# Fitting a nanobody to the bacterial ATP synthase epsilon chain

This site on the bacterial ATP synthase epsilon chain poses a mixed chemical problem. Its strands interleave leucines and valines with charged side chains, and a neighbouring loop and helix carry aspartates. A binder, here a nanobody, has to cover nonpolar surface while leaving the charges either solvated or paired.

Target sequence: MANTFHCSVVTPERAVLETDATLVVFPAWDGEVGIMRGRAPLLTRMGIGLLRVKAEGGETLALYVDGGFAQMVDDKLTILTEQAKDPADLDPEEAQRLLAEAREMKATDPRAFQLRQAALERARVQRRLTSQ

Starting nanobody: EVQLVESGGGLVQPGGSLRLSCAASGFTFRLYSMSWVRQAPGKGLEWIGRISFLGRTKYNPSLKSLVTISRDNSKNTLYLQMNSLRAEDTATYYCARESISFQSGNYEMDIWGQGTTVTVSS

A model of the two together, with the target as the first chain:
């Protein structure tokens, strides 16, 4: 019996990735979460960063994801995210512009502060992923 | 068992076009991003571009008007279409499989083909 679970990554436009996996690691709001077969049911909000997949044949895949939800139930992991991109397709100049724009955002109330912090995090993650 | 085999090289006149193929075997092609790289005689390697496992392409800016990369996952084949060829495009053309290290997150080209030679000459 294989030590695998099904992994599906979906954006509003399409199912981006469908594969059997032995390990998936994704960003959560408070760190990284790892998923293996037999994990207890889980529904959690994703953060911004690198979703990494070890596929059944030993393949390593990585996707940049920007928020959304992860659901694990009945050995099926479903990732619902607004964006799923190959990290190699991120643009370092765009990351720099996002950082500059986020630093100029005003934080005059708690909601505005949260929006600015999310924009800063997005820019910093993209800067980190494109500096390699 | 993992192999990449380029084909479609040969002699072509300046201004001509050529399509190169890269046949993949021994691995799950649809799950890998792929690159094309070339090496002119006596020169270093020059990256031409890539196509991600998601289907998006990215090109060397100096070459992007001359080349188009595509893939057919049902045939395990990567393609490079080259147009308006010049003598300076004479090179050995390689396809390469990209992978990411799960631990480090770094990309590398871990499997290369043997190359196919394109000569652009009158």
């Amino acid at each position: 019996m294989a030590n695998t679970f099904h992994c599906s990554v979906v954006t509003p436009e399409r199912a981006v990735l469908e594969t059997d996996a032995t390990l998936v690691v994704f960003p959560a709001w408070d760190g990284e979460v790892g998923i293996m077969r037999g994990r207890a049911p889980l529904l959690t909000r994703m953060g911004i960063g690198l979703l990494r997949v070890k596929a059944e044949g030993g393949e390593t895949l990585a996707l940049y994801v920007d928020g959304g939800f992860a659901q694990m139930v009945d050995d099926k992991l479903t990732i619902l995210t607004e964006q799923a991109k190959d990290p190699a397709d991120l643009d370092p100049e765009e990351a720099q512009r996002l950082l500059a724009e986020a630093r100029e955002m005003k934080a005059t109330d708690p909601r505005a502060f949260q929006l600015r912090q999310a924009a800063l995090e997005r820019a910093r993650v993209q800067r980190r992923l494109t500096s390699q | 068992e993992v192999q990449l085999v380029e084909s479609g090289g040969g002699l072509v006149q300046p201004g001509g076009s050529l399509r190169l193929s890269c046949a993949a075997s021994g691995f799950t092609f649809r799950l890998y991003s792929m690159s094309w790289v070339r090496q002119a005689p006596g020169k270093g390697l020059e990256w031409i571009g890539r196509i991600s496992f998601l289907g998006r392409t990215k090109y060397n800016p100096s070459l992007k008007s001359l080349v188009t990369i595509s893939r057919d996952n049902s045939k395990n084949t990567l393609y490079l279409q080259m147009n308006s060829l010049r003598a300076e495009d004479t090179a050995t053309y390689y396809c390469a499989r990209e992978s990411i290290s799960f631990q480090s997150g770094n990309y590398e080209m871990d499997i290369w083909g043997q190359g196919t030679t394109v000569t652009v000459s009158s």

Residues are numbered sequentially along each chain, without an antibody numbering scheme. Every effect reported here rests on how a structure prediction rates the interface, so structures and outcomes alike are computed, not measured. Each round edits the best design so far and is compared with it.

## The acidic patch and the strand surface

Round 1 combines p.Leu31Ile and p.Ser33Gly in CDR1 with p.Arg50Asn in CDR2, and predicted affinity falls sharply. In the starting nanobody, Leu31 rests against target Glu59 and Leu61, Ser33 hydrogen-bonds to target Asp86, and Arg50 forms salt bridges with target Asp86 and Asp89. The variant cannot be placed reliably, so its contacts are unknown. Removing both a hydroxyl and a positive charge beside Asp86 is a plausible cause, but the three effects cannot be separated.

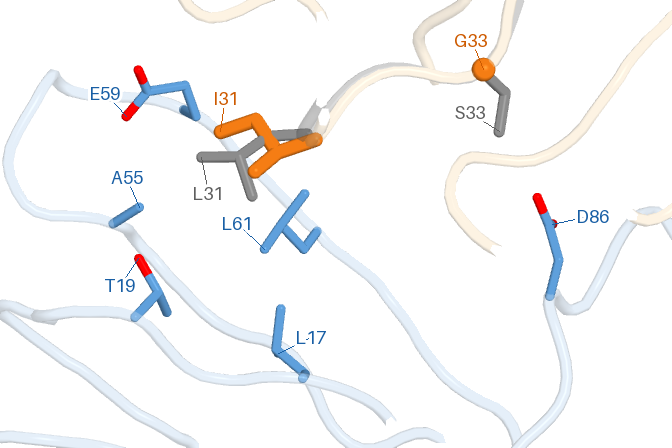
Edits p.Leu31Ile and p.Ser33Gly are laid onto the earlier pose near target Glu59, Leu61 and Asp86, with old side chains gray, new ones orange and target residues blue. Here and below, any dashes link polar atoms that lie close in one sampled model; the text follows the consensus of the predictions, so the two can differ.

Round 2 tries p.Phe102Ile in CDR3, which underperforms in silico by a wide margin. The binder's Phe102 lies across target strand residues Leu23, Val25, Arg52, Val53, Lys54 and Thr60, and its backbone hydrogen-bonds to Arg52. With isoleucine, no dependable binding geometry emerges. Hydrophobicity alone seems insufficient: a smaller, branched side chain probably cannot cover the surface that a flat ring does.

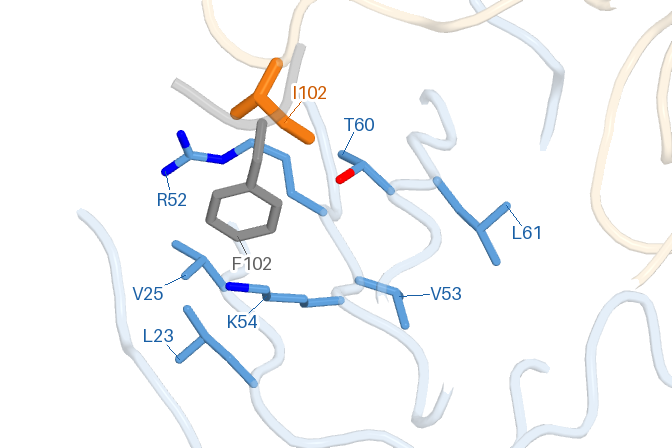
Edit p.Phe102Ile is shown among target Leu23, Val25, Arg52, Val53, Lys54 and Thr60.

With p.Arg50Met in round 3, predicted affinity falls steeply. Methionine is long and flexible like arginine but cannot form salt bridges with target Asp86 and Asp89, and the nanobody's placement becomes uncertain. Because this edit stands alone, it is good evidence that charge pairing here supports the modelled interface.

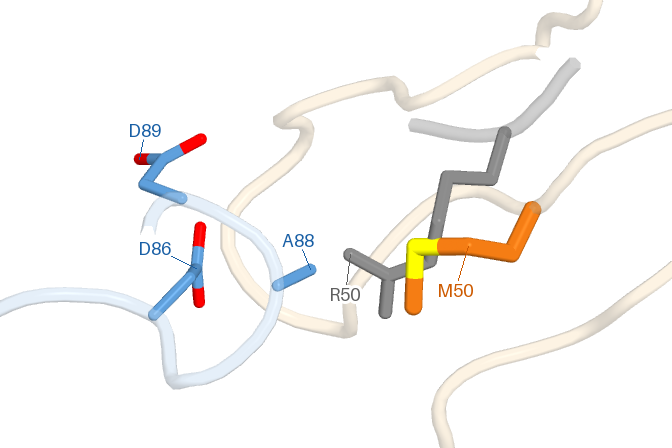
Edit p.Arg50Met appears beside target Asp86, Ala88 and Asp89.

Round 4 brings together p.Ser52His, p.Arg56His and p.Phe102Tyr, and the variant underperforms badly in silico. Beforehand, Ser52 in CDR2 sits against target Asp86, Arg56 grazes target Asp89, and Phe102 covers the strands. Histidine might crowd the serine's space, and tyrosine's hydroxyl might be costly to bury, but there is no trustworthy pose in which to check either idea.

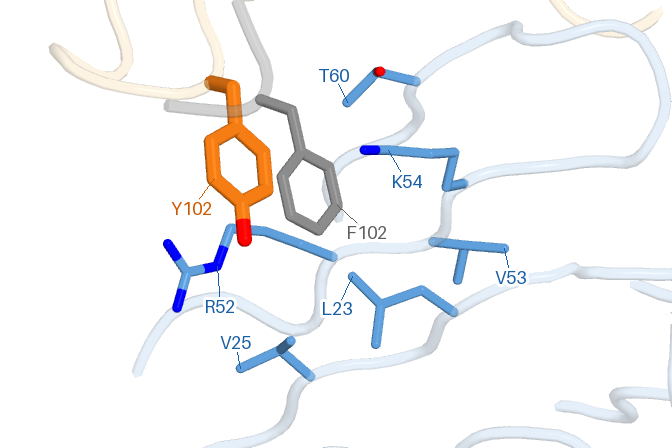
Edit p.Phe102Tyr is drawn with target Leu23, Val25, Arg52 and Lys54.

In round 5, p.Arg56Leu is made alone, and predicted affinity falls, though less severely. The binder's arginine only brushes target Asp89, and the leucine variant has no reliable placement, so the contacts explain little. A greasy side chain may be a poor neighbour for this acidic patch. The starting nanobody remains the best design so far.

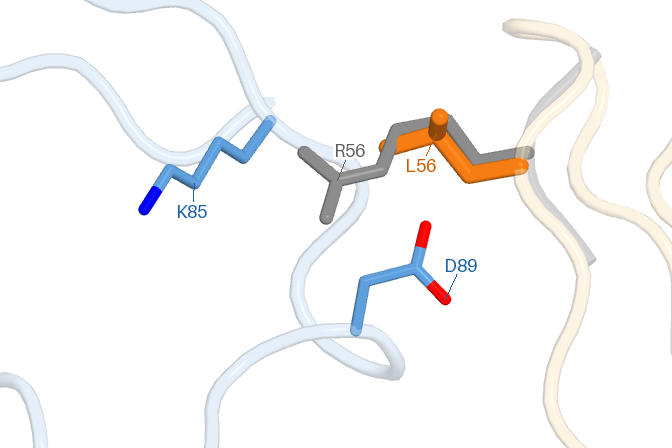
Edit p.Arg56Leu is seen near target Lys85 and Asp89.

## The flanks of CDR3 and CDR2

Round 6 introduces p.Gly105Ile in CDR3, and predicted affinity rises. Glycine makes no lasting contact with the target, whereas isoleucine reaches target Leu50 on a strand and Leu129 on a helix. The gain probably comes from burying nonpolar surface that glycine leaves uncovered. This edit is carried forward.

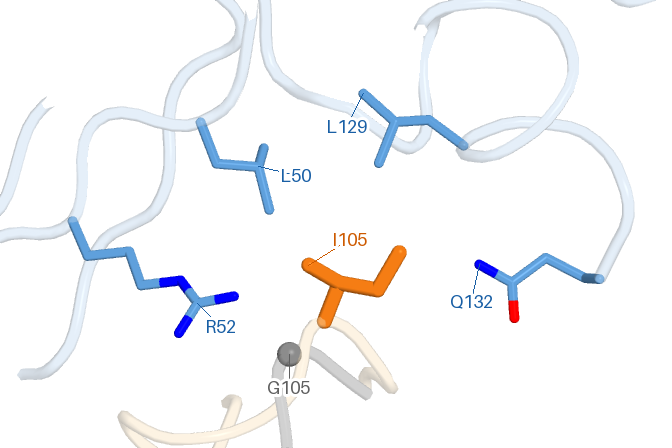
Edit p.Gly105Ile is shown with target Leu50, Arg52, Leu129 and Gln132.

The CDR2 edit p.Leu54Val, in round 7, leaves predicted affinity essentially unchanged. The binder's Leu54 touches target Val16, Leu63 and Lys85, and its backbone hydrogen-bonds to target Arg14. The shorter valine keeps only that bond and the Val16 contact, which suggests that the other contacts add little. Leucine stays.

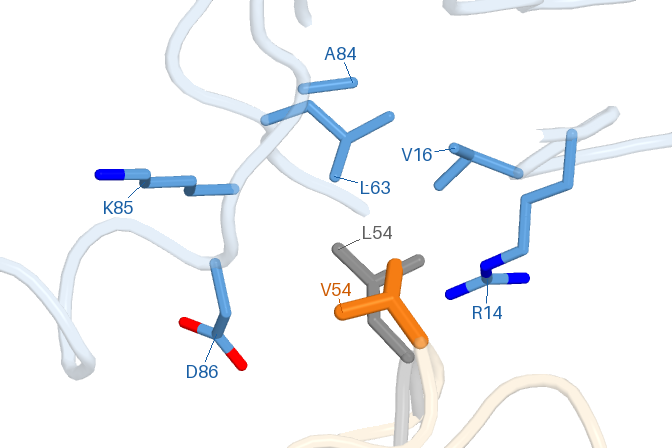
Edit p.Leu54Val appears among target Arg14, Val16, Leu63 and Lys85.

Round 8 changes consecutive CDR3 residues with p.Ile105Asn, p.Asn106Ser and p.Tyr107Leu, and predicted affinity falls a long way. In the best design so far, Ile105 meets target Leu50 and Leu129, Asn106 skims target Gln132, and Tyr107 lies against target Asp86 and Ala88, hydrogen-bonding to the former. The variant's position on the target is unresolved. A polar asparagine should suit the leucines poorly, although the other edits may share the blame.

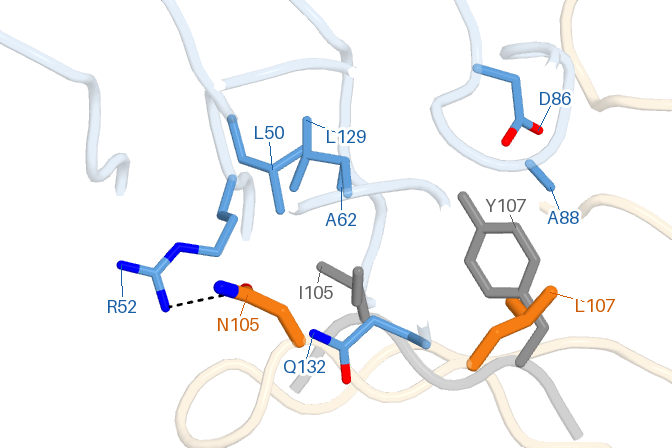
Edits p.Ile105Asn and p.Tyr107Leu are drawn with target Leu50, Asp86, Ala88 and Leu129.

Round 9 pairs p.Leu54Tyr with p.Phe102Gly, and the pair underperforms in silico. Tyr54 keeps the leucine's contacts, adds packing on target Asp86, and hydrogen-bonds to that residue's backbone and to target Asp89. Gly102, however, holds none of the ring's contacts. Elsewhere, binder Phe53 and Ile100 gain contact with target Leu17 and Leu61 respectively, while binder Ser52 leaves Asp86. The additions may cushion the loss of the ring, which would explain a milder fall than in round 2, but neither edit is tested alone.

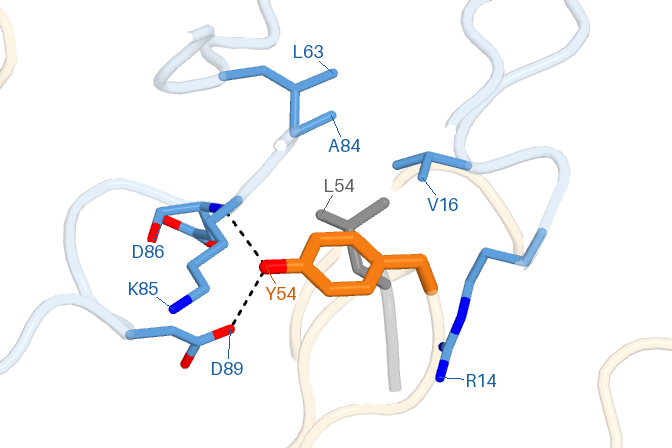
Edit p.Leu54Tyr is shown beside target Arg14, Val16, Leu63, Lys85, Asp86 and Asp89.

## Along the Glu59 strand and around Ala88

In round 10, p.Thr28Asn in CDR1 leaves predicted affinity about level. Threonine hydrogen-bonds to target Glu59, while asparagine scarcely reaches it. That bond appears to be worth little, perhaps because water can replace it. Thr28 is retained.

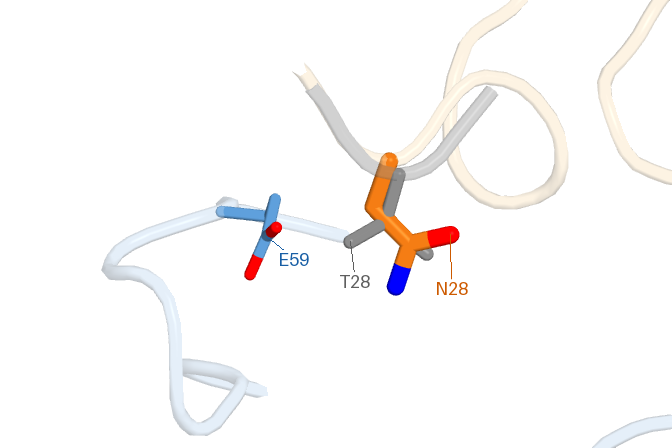
Edit p.Thr28Asn is seen next to target Glu59.

Round 11 makes p.Ile100Val and p.Tyr107Pro in CDR3, and the variant outperforms the best design so far in silico. Val100 touches target Thr60, as isoleucine does. Pro107 stays against target Ala88 but gives up tyrosine's packing and hydrogen bond with target Asp86, and binder Phe102 loses contact with target Val25. These contacts do not explain a gain. Proline restricts the backbone and may favor a suitable loop shape, though neither edit can be credited alone. Both are carried forward.

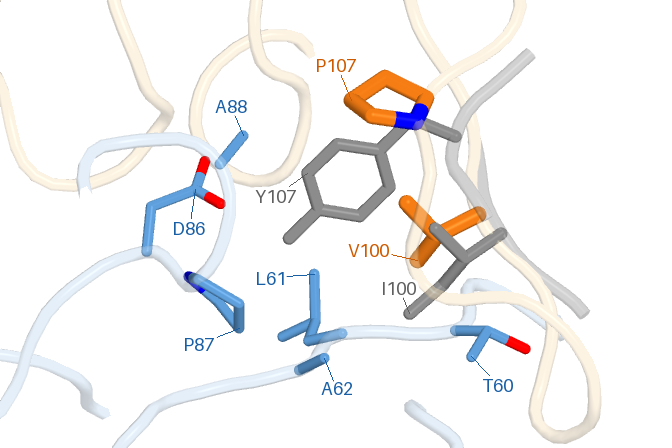
Edits p.Tyr107Pro and p.Ile100Val appear with target Thr60, Leu61, Asp86 and Ala88.

Round 12 applies p.Arg56Gly, p.Val100Leu and p.Ser104Asp, and predicted affinity rises. Leu100 reaches target Leu61 as well as Thr60. Gly56 barely meets target Asp89, against which the arginine now packs, and binder position 104 has no persistent contact before or after. Binder Ser52 gains a hydrogen bond to target Asp86 and Phe102 regains target Val25, while binder Thr28 loses its bond to Glu59 and Phe53 its contact with Asp86. Fuller strand packing may contribute, and position 56 evidently can do without a charge in this setting. All three edits are kept, with the credit undivided.

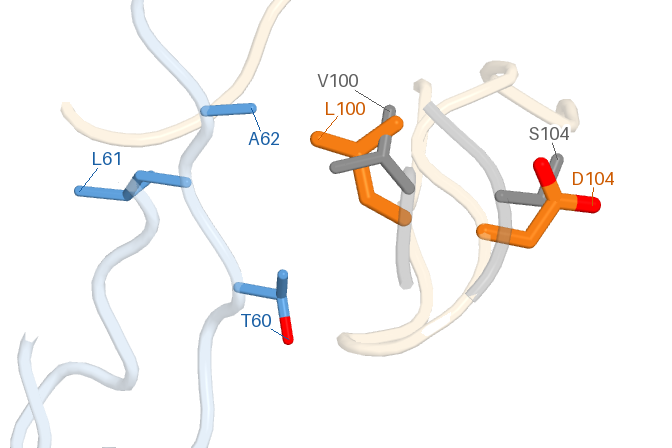
Edits p.Val100Leu and p.Ser104Asp are drawn with target Thr60, Leu61 and Ala62.

With p.Arg50Tyr, p.Ile105Glu and p.Pro107Tyr, the round 13 variant underperforms heavily in silico. It takes away the arginine paired with target Asp86 and Asp89, the proline on target Ala88, and the isoleucine now nestled against target Leu50, Ala62 and Pro87. No credible pose results. The missing salt bridges and a carboxylate facing nonpolar residues are both likely liabilities.

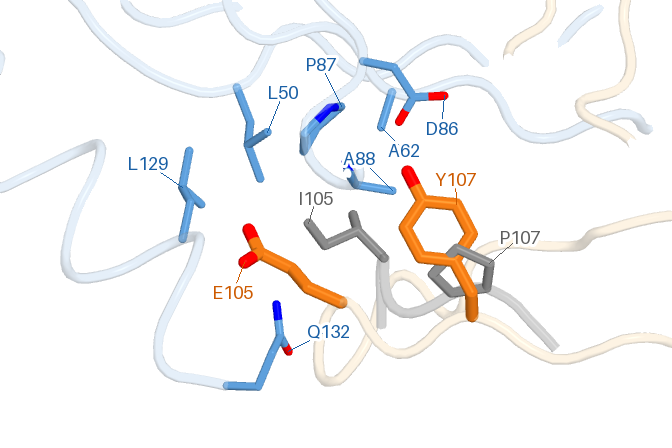
Edits p.Ile105Glu and p.Pro107Tyr are laid onto the earlier pose near target Leu50, Ala62, Pro87 and Ala88.

Round 14 tests p.Arg50Ile, p.Gly56Asn and p.Asn106Gln, and predicted affinity falls greatly. Ile50 holds neither target aspartate, and binder Ser33 and Ser52 also lose their hydrogen bonds to Asp86. Gln106 gives up the asparagine's contact with target Gln132. In exchange, Asn56 hydrogen-bonds to target Asp89, and binder Thr28, Leu100 and Ile105 gain interactions with target Glu59, Thr60 and Arg52 respectively. These do not compensate, which fits the view that Arg50 anchors the polar network.

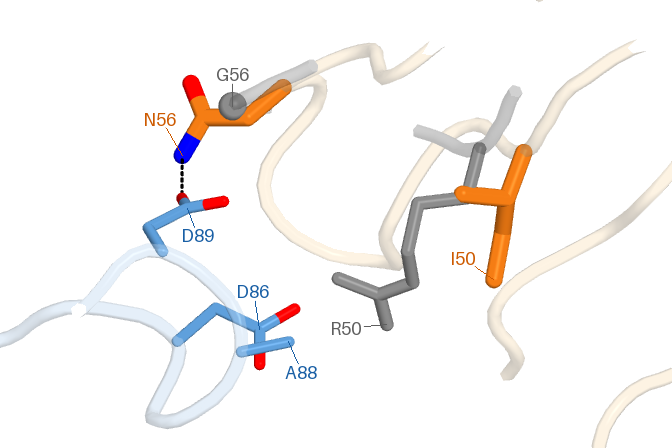
Edits p.Arg50Ile and p.Gly56Asn are shown beside target Asp86, Ala88 and Asp89.

After p.Thr57Val in round 15, predicted affinity holds roughly steady. This CDR2 threonine makes only glancing contact with target Asp89, and the similarly shaped valine makes no stable contact, so the hydroxyl seems to matter little. The edit is not kept.

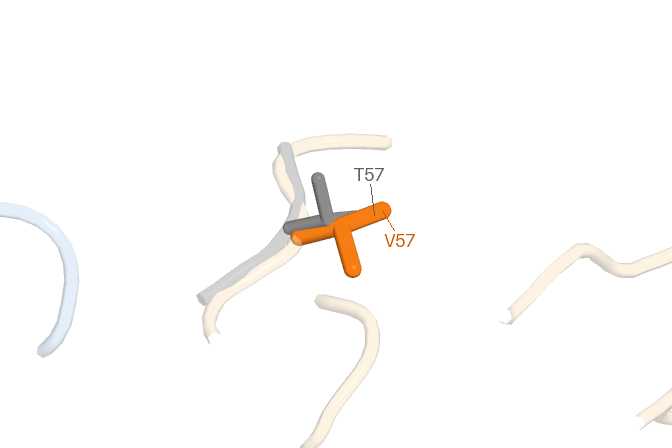
Edit p.Thr57Val is shown with no target residue close enough to draw.

Round 16 makes p.Leu100Ile, which outperforms the best design so far in silico. Isoleucine keeps the contacts with target Thr60 and Leu61 and adds Ala62, while binder Thr28 recovers its hydrogen bond to target Glu59. Leucine and isoleucine are isomers, so shape is the likely explanation: branching nearer the backbone may fit this strand better. The edit is kept, returning position 100 to its starting residue.

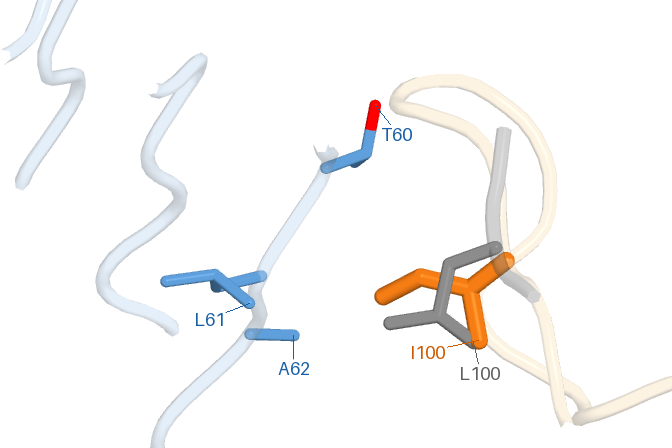
Edit p.Leu100Ile appears alongside target Thr60, Leu61 and Ala62.

## The whole interface

The round 16 design is the best overall, with predicted affinity far above that of the start. It differs from the start by p.Arg56Gly, p.Ser104Asp, p.Gly105Ile and p.Tyr107Pro.

Final nanobody: EVQLVESGGGLVQPGGSLRLSCAASGFTFRLYSMSWVRQAPGKGLEWIGRISFLGGTKYNPSLKSLVTISRDNSKNTLYLQMNSLRAEDTATYYCARESISFQDINPEMDIWGQGTTVTVSS

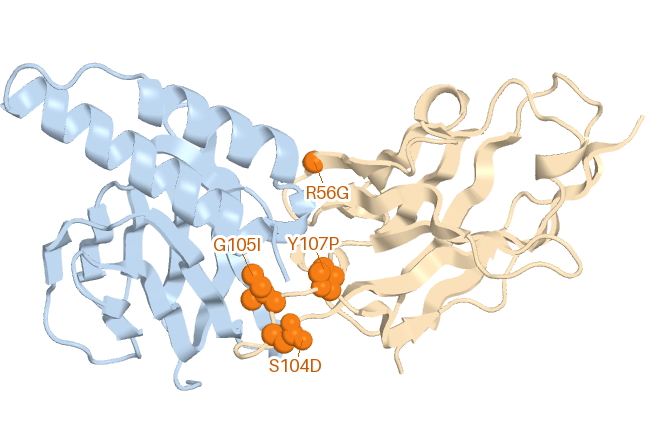
The final complex is shown with the target pale blue, the binder pale orange and side chains that differ from the start as orange spheres.

The predictions favor a binder with a charged anchor and an aromatic one. Arg50 pairs with target Asp86 and Asp89, supported by the small hydroxyl side chains of Ser33 and Ser52, while Phe102 spreads across the target's strands. Branched hydrophobic residues extend the packing, with Ile100 along target Thr60 to Ala62 and Ile105 against target Leu50, Ala62 and Pro87. Binder Pro107, Gly56 and Asp104 are favored only as parts of combinations, and positions 28, 54 and 57 tolerate the conservative edits tried.

The predictions argue against neutral replacements for Arg50, a smaller side chain in place of Phe102, and leucine at binder position 56. Less certainly, since these edits come only in combinations, they also disfavor tyrosine at 102 and polar or charged side chains at 105.